# Reshaping a nanobody against a DUF4124 protein

The target was a DUF4124 domain-containing protein from an unclassified Hydrogenophaga.

Target sequence: MAGAAFAGVFKCKGPDGTVIFQDSACGPNTQSLQPAKADVGPAVNLSLPLAQRLKNPLDKRRLDAAIKISGMQMGLRKSLEHCQRNAPDQAAALQTLLNNWRSERASAISASERLIEKYLTMSERMDAFTKANEALSSIDLRASSDPAVNANNCKNAVTKIRTLLDTRYADVYAQVESGR

Starting nanobody, numbered sequentially along its chain: QVQLQESGGGLVQAGGSLRLSCAASERTFSFYDMGWFRQGPGKEREFAAAINSSRGSTYYADSVKGRFTISRDNDKNTVYLQMNSLKPDDTAVYYCAADEFILRDSVEEPEEYRYWGQGTQVTVSS

Modelled complex:
Amino acid sequence: MAGAAFAGVFKCKGPDGTVIFQDSACGPNTQSLQPAKADVGPAVNLSLPLAQRLKNPLDKRRLDAAIKISGMQMGLRKSLEHCQRNAPDQAAALQTLLNNWRSERASAISASERLIEKYLTMSERMDAFTKANEALSSIDLRASSDPAVNANNCKNAVTKIRTLLDTRYADVYAQVESGR
Amino acid sequence: QVQLQESGGGLVQAGGSLRLSCAASERTFSFYDMGWFRQGPGKEREFAAAINSSRGSTYYADSVKGRFTISRDNDKNTVYLQMNSLKPDDTAVYYCAADEFILRDSVEEPEEYRYWGQGTQVTVSS
Repeated sequence: MAGAAFAGVFKCKGPDGTVIFQDSACGPNTQSLQPAKADVGPAVNLSLPLAQRLKNPLDKRRLDAAIKISGMQMGLRKSLEHCQRNAPDQAAALQTLLNNWRSERASAISASERLIEKYLTMSERMDAFTKANEALSSIDLRASSDPAVNANNCKNAVTKIRTLLDTRYADVYAQVESGR
Repeated sequence: QVQLQESGGGLVQAGGSLRLSCAASERTFSFYDMGWFRQGPGKEREFAAAINSSRGSTYYADSVKGRFTISRDNDKNTVYLQMNSLKPDDTAVYYCAADEFILRDSVEEPEEYRYWGQGTQVTVSS
């Protein structure tokens, strides 16, 4: 019973972006998903200069999007942690936003992790994440000794993050999947 | 996507100075790594200078070190190339280039930059 169930499992993405696991083939309005390793193709030689690793322009665009997606997740976690500590009455909306974003974008997040692992050394990952964090300085909250300032900043953070997700980060999910 | 427009080129005598500007159309300009490349008559396009978005680190080709200075003004969405002590060998079309993400070891590689301006001519007479 258990072995047969594992053998028949399919990973499917619905038209609303929901990812489900089922024991039948994906339906006509769903997309069959492969493990994220299959998304990234063959391994690359990390001893080569990065320009030589990224000869395919689609891989460059996919990697750029992957770094942006990973940076957004780190930025959301950092903002949530700040608000849980410094303005807990205003943290629930950020927690809901982060949970919904992770659920909706699970495939893209997984692909991002694998692309970064495929193309970048550890040193290059640190450089990339530094750049990603600086791009998110508008949602990087600092503690104030005034609780009202902390509360207002955490309330405003939800709006700022939604705006970023709907504008600057709207296209990154397609980019990580295809390189558009 | 981002559109780039160079200006400030022209004719100058050897030993003179010019300041090139590259205006960007994107409001999130501060996220882009920026570079200047040049192509002299009958030559391949070559790296001149770059500026990193994350730390503001600057990079220069050996042929221009000490004479050229790259800088950026994020409030004006503009990157500059100040060119001093110009030589006839500096005669080229100068291109501004950008990408949302260029690693430190790739700043001199033109194929890492996705967005390009149309170029501005710099002519240095002897």

All structures and binding effects described here were predicted by computation, not measured.

## CDR1 and CDR3

The first variant, D33N+E112D, neutralized an acid in the binder's CDR1 and shortened another in CDR3. The starting nanobody, serving as the template (the best design so far), had no reliable pose, so neither residue had assignable contacts. Predicted binding was about the same as the template's, and the pose stayed uncertain.

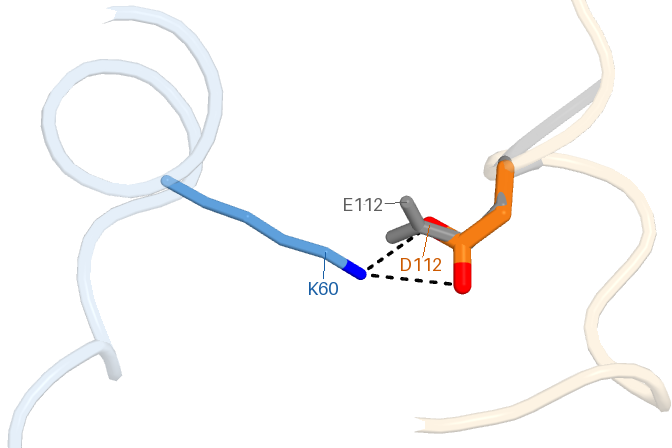
Binder E112D near target K60, with the old binder laid onto the new pose; the old side chain is gray, the new one orange and target residues blue. Here and below, any dashes link polar atoms that lie close in one sampled model; the text goes by what most predictions agree on, which may be fewer bonds.

D99A+F101M removed a charge and an aromatic ring from the binder's CDR3. This pair was predicted to weaken binding. With neither version reliably placed on the target, no contact could explain the decline.

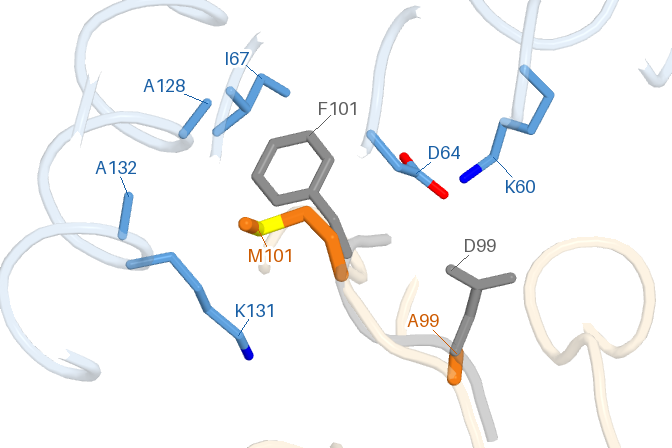
Binder F101M and D99A with target K60, D64, I67 and K131.

Y32D+F101V replaced two binder aromatics with an acid and a small branched side chain. Its computed effect was to reduce binding. Less aromatic surface to bury might have mattered, but no dependable pose supported that idea.

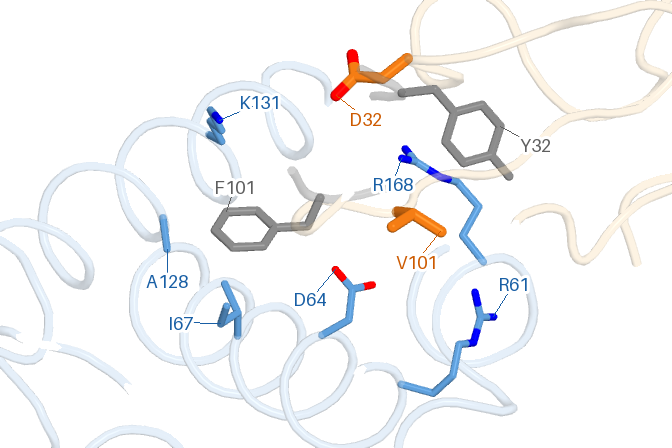
Binder F101V and Y32D with target R61, D64, I67, K131 and R168.

## CDR2 and the neighboring loops

D33G+N52M+S53Y removed a CDR1 side chain and put bulkier, less polar ones into CDR2. In the models, this variant bound less favorably than the template. Its placement was unresolved, as was the cause.

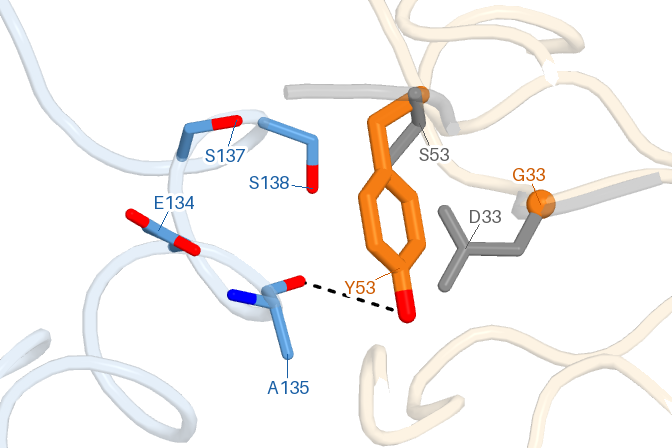
Binder S53Y and D33G near target E134, A135, S137 and S138, with the old binder laid onto the new pose.

S53R+L103F+S106E gave CDR2 a positive charge, and CDR3 a ring and a negative charge. Introducing them led to looser predicted binding, again with no trustworthy contacts to interpret.

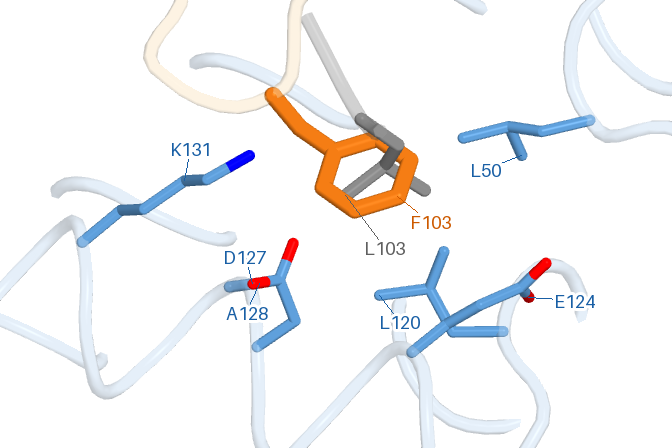
Binder L103F with target L50, L120, E124 and D127.

F31S+S54R+R114D removed a CDR1 ring, added a positive charge to CDR2 and reversed a CDR3 charge. The prediction was a step back from the template, which remained the starting nanobody. No clear binding mode emerged.

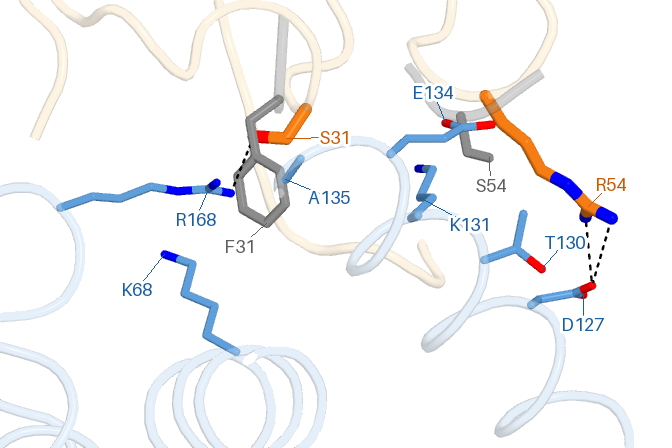
Binder S54R and F31S with target D127, K131, E134 and R168.

E100F+L103P+E109M exchanged two CDR3 acids for hydrophobic residues and placed a proline between them. The variant was predicted to strengthen binding greatly, and it became the template.

A well-defined pose now appeared. Binder F100 lay against target D64, I67, K68 and K131, with a backbone hydrogen bond to K131. Binder P103 met target L50 and E124, while binder M109 rested on target P49. The ring plausibly suited the isoleucine and the lysines' hydrocarbon stems, and proline may have stiffened the loop, but no mutation's share could be isolated.

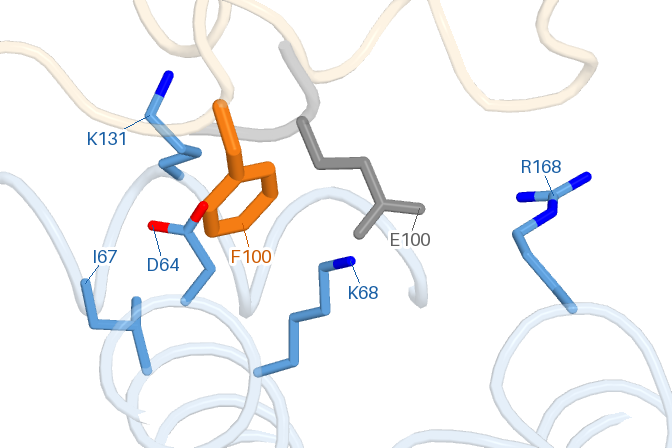
Binder E100F with target D64, I67, K68, K131 and R168.

Next came S54E+E112L. Binder S54 had touched target T130, K131 and E134, while binder E112 had lain against target L50 and A51 and hydrogen-bonded to their backbone. The computed effect was a large gain in binding, and both mutations entered the template.

Binder E54 formed a salt bridge with target K131 and a backbone hydrogen bond to target E134, although the two acids sat close together. Binder L112 gave up the hydrogen bonding but contacted target L50, A51 and K60, probably a better match for a largely nonpolar patch. Elsewhere, binder F31, F100 and M109 gained contacts and binder F101 left target L50. Binder R114 lost both a salt bridge to target D64 and an unfavorable approach to target K60. The benefit may therefore have been spread across the interface.

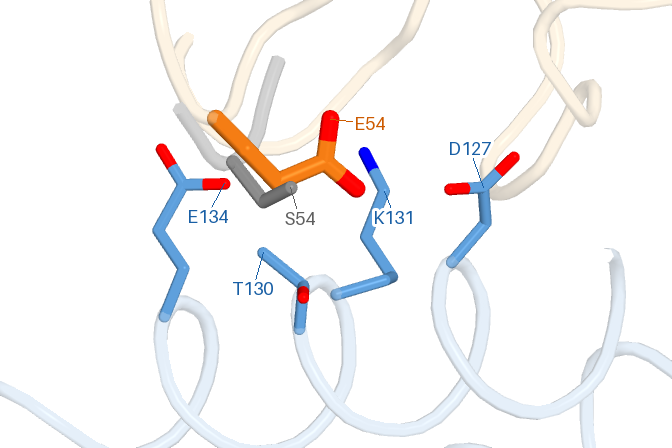
Binder S54E with target D127, T130, K131 and E134.

## Facing target K60 and K131

F31L+E54D+D99N altered all three loops. Binder F31 had contacted target E134, A135 and R168, with a backbone hydrogen bond to K131. Binder E54 and D99 had formed salt bridges with target K131 and K60, respectively. The modelled variant bound far less favorably than the template and had no reliable pose. Shortening one acid and neutralizing the other may have disrupted both bridges, while leucine offered less surface than the ring.

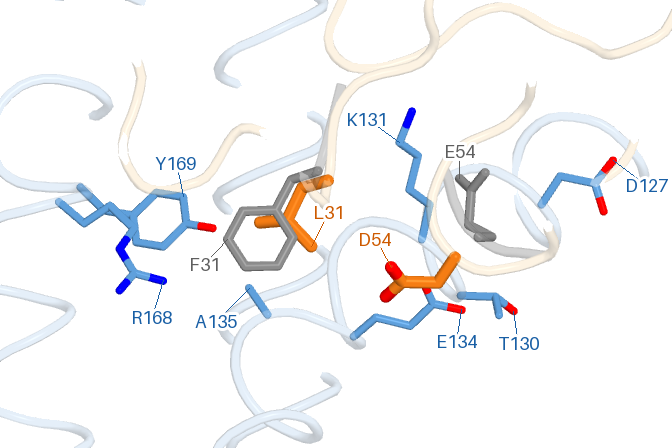
Binder F31L and E54D with target K131, E134, A135 and R168.

D99Y+F101K replaced the acid paired with target K60 and a nearby ring. That ring, binder F101, had nestled among target I67, L120, D127, A128 and K131, with a backbone hydrogen bond to K60. These mutations brought much looser predicted binding, and the pose became uncertain. Lysine was probably costly to bury in that partly hydrophobic site, and tyrosine could not supply a salt bridge.

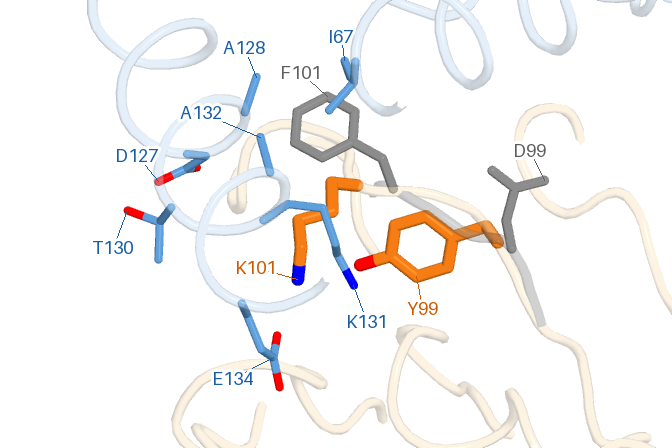
Binder F101K and D99Y near target I67, D127, A128 and K131, with the variant laid onto the template's pose.

T28W+F101Q put a neutral, polar side chain in place of the same ring and enlarged binder T28, which had touched target R168. Predicted binding fell far below the template's, with no dependable placement. Even an uncharged replacement may have been unable to reproduce the ring's packing, although the bulky tryptophan could also have been responsible.

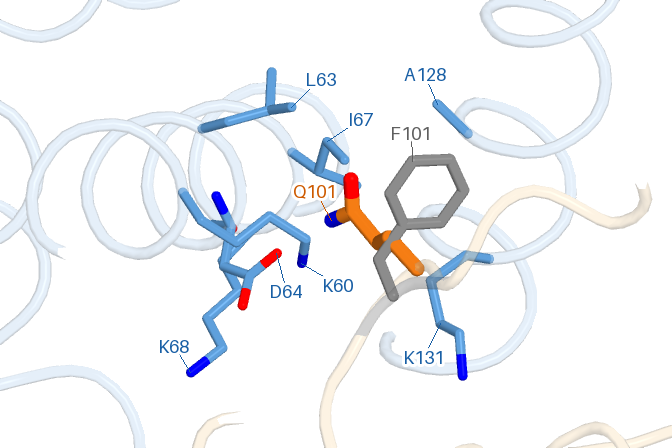
Binder F101Q near target K60, D64, I67, A128 and K131, with the variant laid onto the template's pose.

## Around target E134 and L50

E54R+L112E reversed the binder charge beside target K131 and E134, and restored an acid where leucine had met target L50, A51 and K60. The pair was predicted to weaken binding sharply, leaving no clear pose. Arginine may have been repelled by target K131, and glutamate probably suited the nonpolar patch less well than leucine.

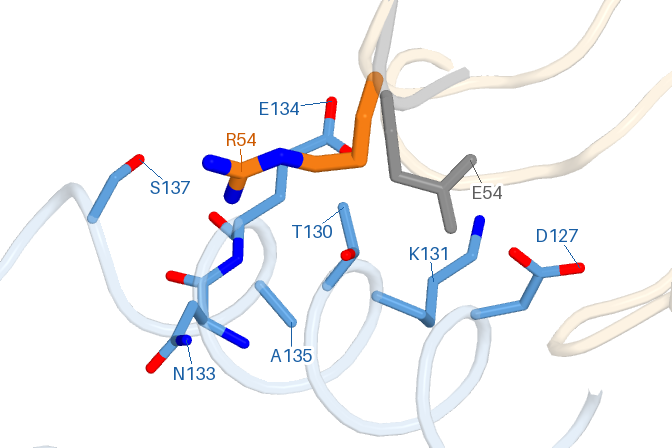
Binder E54R near target D127, T130, K131 and E134, with the variant laid onto the template's pose.

F31P+D99S+F101V changed the binder ring beside target E134 and R168, the acid paired with target K60, and the ring between target I67 and A128. The computed effect was a steep drop in binding, and contacts could no longer be assigned. Losing two aromatic surfaces and a salt bridge at once was a likely cause, and proline may also have distorted CDR1.

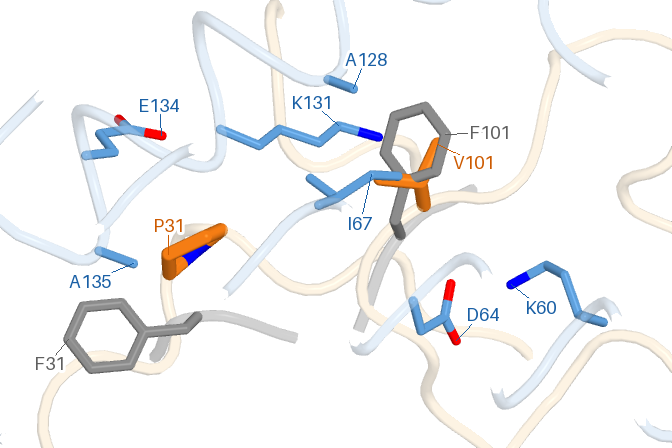
Binder F101V and F31P with target K60, I67, A128, K131 and E134.

E54G+D99E removed one acidic side chain and lengthened another. Binder E54 had bridged to target K131 while close to the like-charged E134, and binder D99 had bridged to target K60 while close to D64. In the models, this variant bound more favorably than the template and replaced it.

Binder G54 kept the backbone hydrogen bond to target E134, shedding both the salt bridge and the repulsion. Binder E99 kept its bridge and added packing against target K60, though it remained near D64. Binder F31 and F100 lost contact with target A135, as did binder M109 with target A51. Relief of repulsion or the longer acid's reach may have outweighed these losses. Either way, the salt bridge at binder position 54 appeared dispensable in this combination.

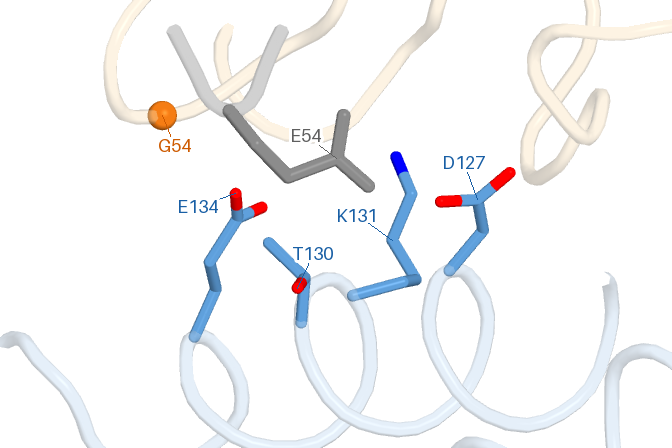
Binder E54G with target D127, T130, K131 and E134.

R55G+P103Y removed a CDR2 arginine that only grazed target E134 and replaced the CDR3 proline lying against target L50, E124 and D127. Introducing them gave far looser predicted binding and an unresolved pose. Tyrosine may have been too large for the proline's site, or both loops may have become too flexible.

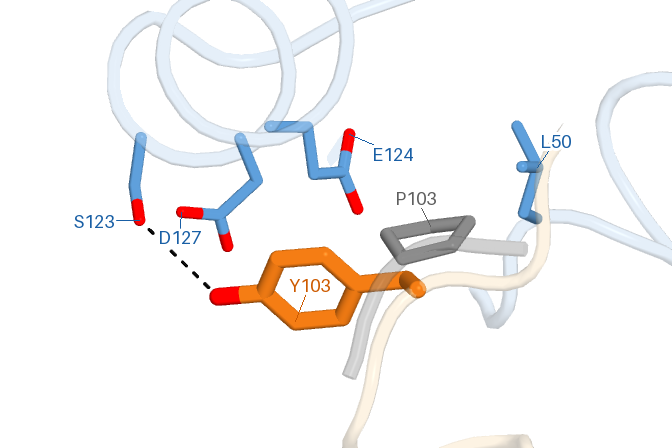
Binder P103Y with target L50, S123, E124 and D127.

## The whole interface

The best design carried S54G+D99E+E100F+L103P+E109M+E112L. It had a well-defined pose and was predicted to bind far better than the starting nanobody.

Final sequence: QVQLQESGGGLVQAGGSLRLSCAASERTFSFYDMGWFRQGPGKEREFAAAINSGRGSTYYADSVKGRFTISRDNDKNTVYLQMNSLKPDDTAVYYCAAEFFIPRDSVEMPELYRYWGQGTQVTVSS

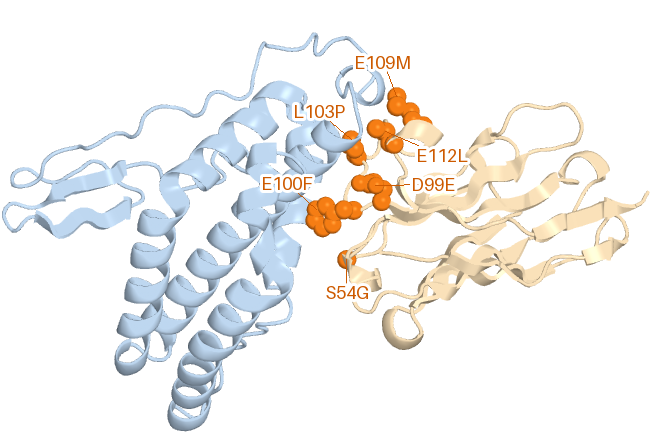
The final complex, with the target pale blue, the binder pale orange and side chains that differ from the start shown as orange spheres.

The predictions favored a hydrophobic CDR3 center set against the target's helices. Binder F100 and F101 both engaged target I67 and K131, and the compact binder P103 met target L50, E124 and D127. Nonpolar binder M109 and L112 covered the target patch of P49, L50 and A51.

Around that center, the models favored complementary charges: binder D33 with target K131, binder E99 with target K60, and binder R104 with target D127. Beside target E134, the preferred design held the aromatic binder F31 and the small, hydrogen-bonding S53 and G54.

The predictions argued against replacing binder F31 or F101, removing the negative charge at 99, or placing arginine at 54 or an aromatic ring at 103. Each of these was tried only alongside other mutations, so the cautions rest on recurring patterns rather than isolated effects.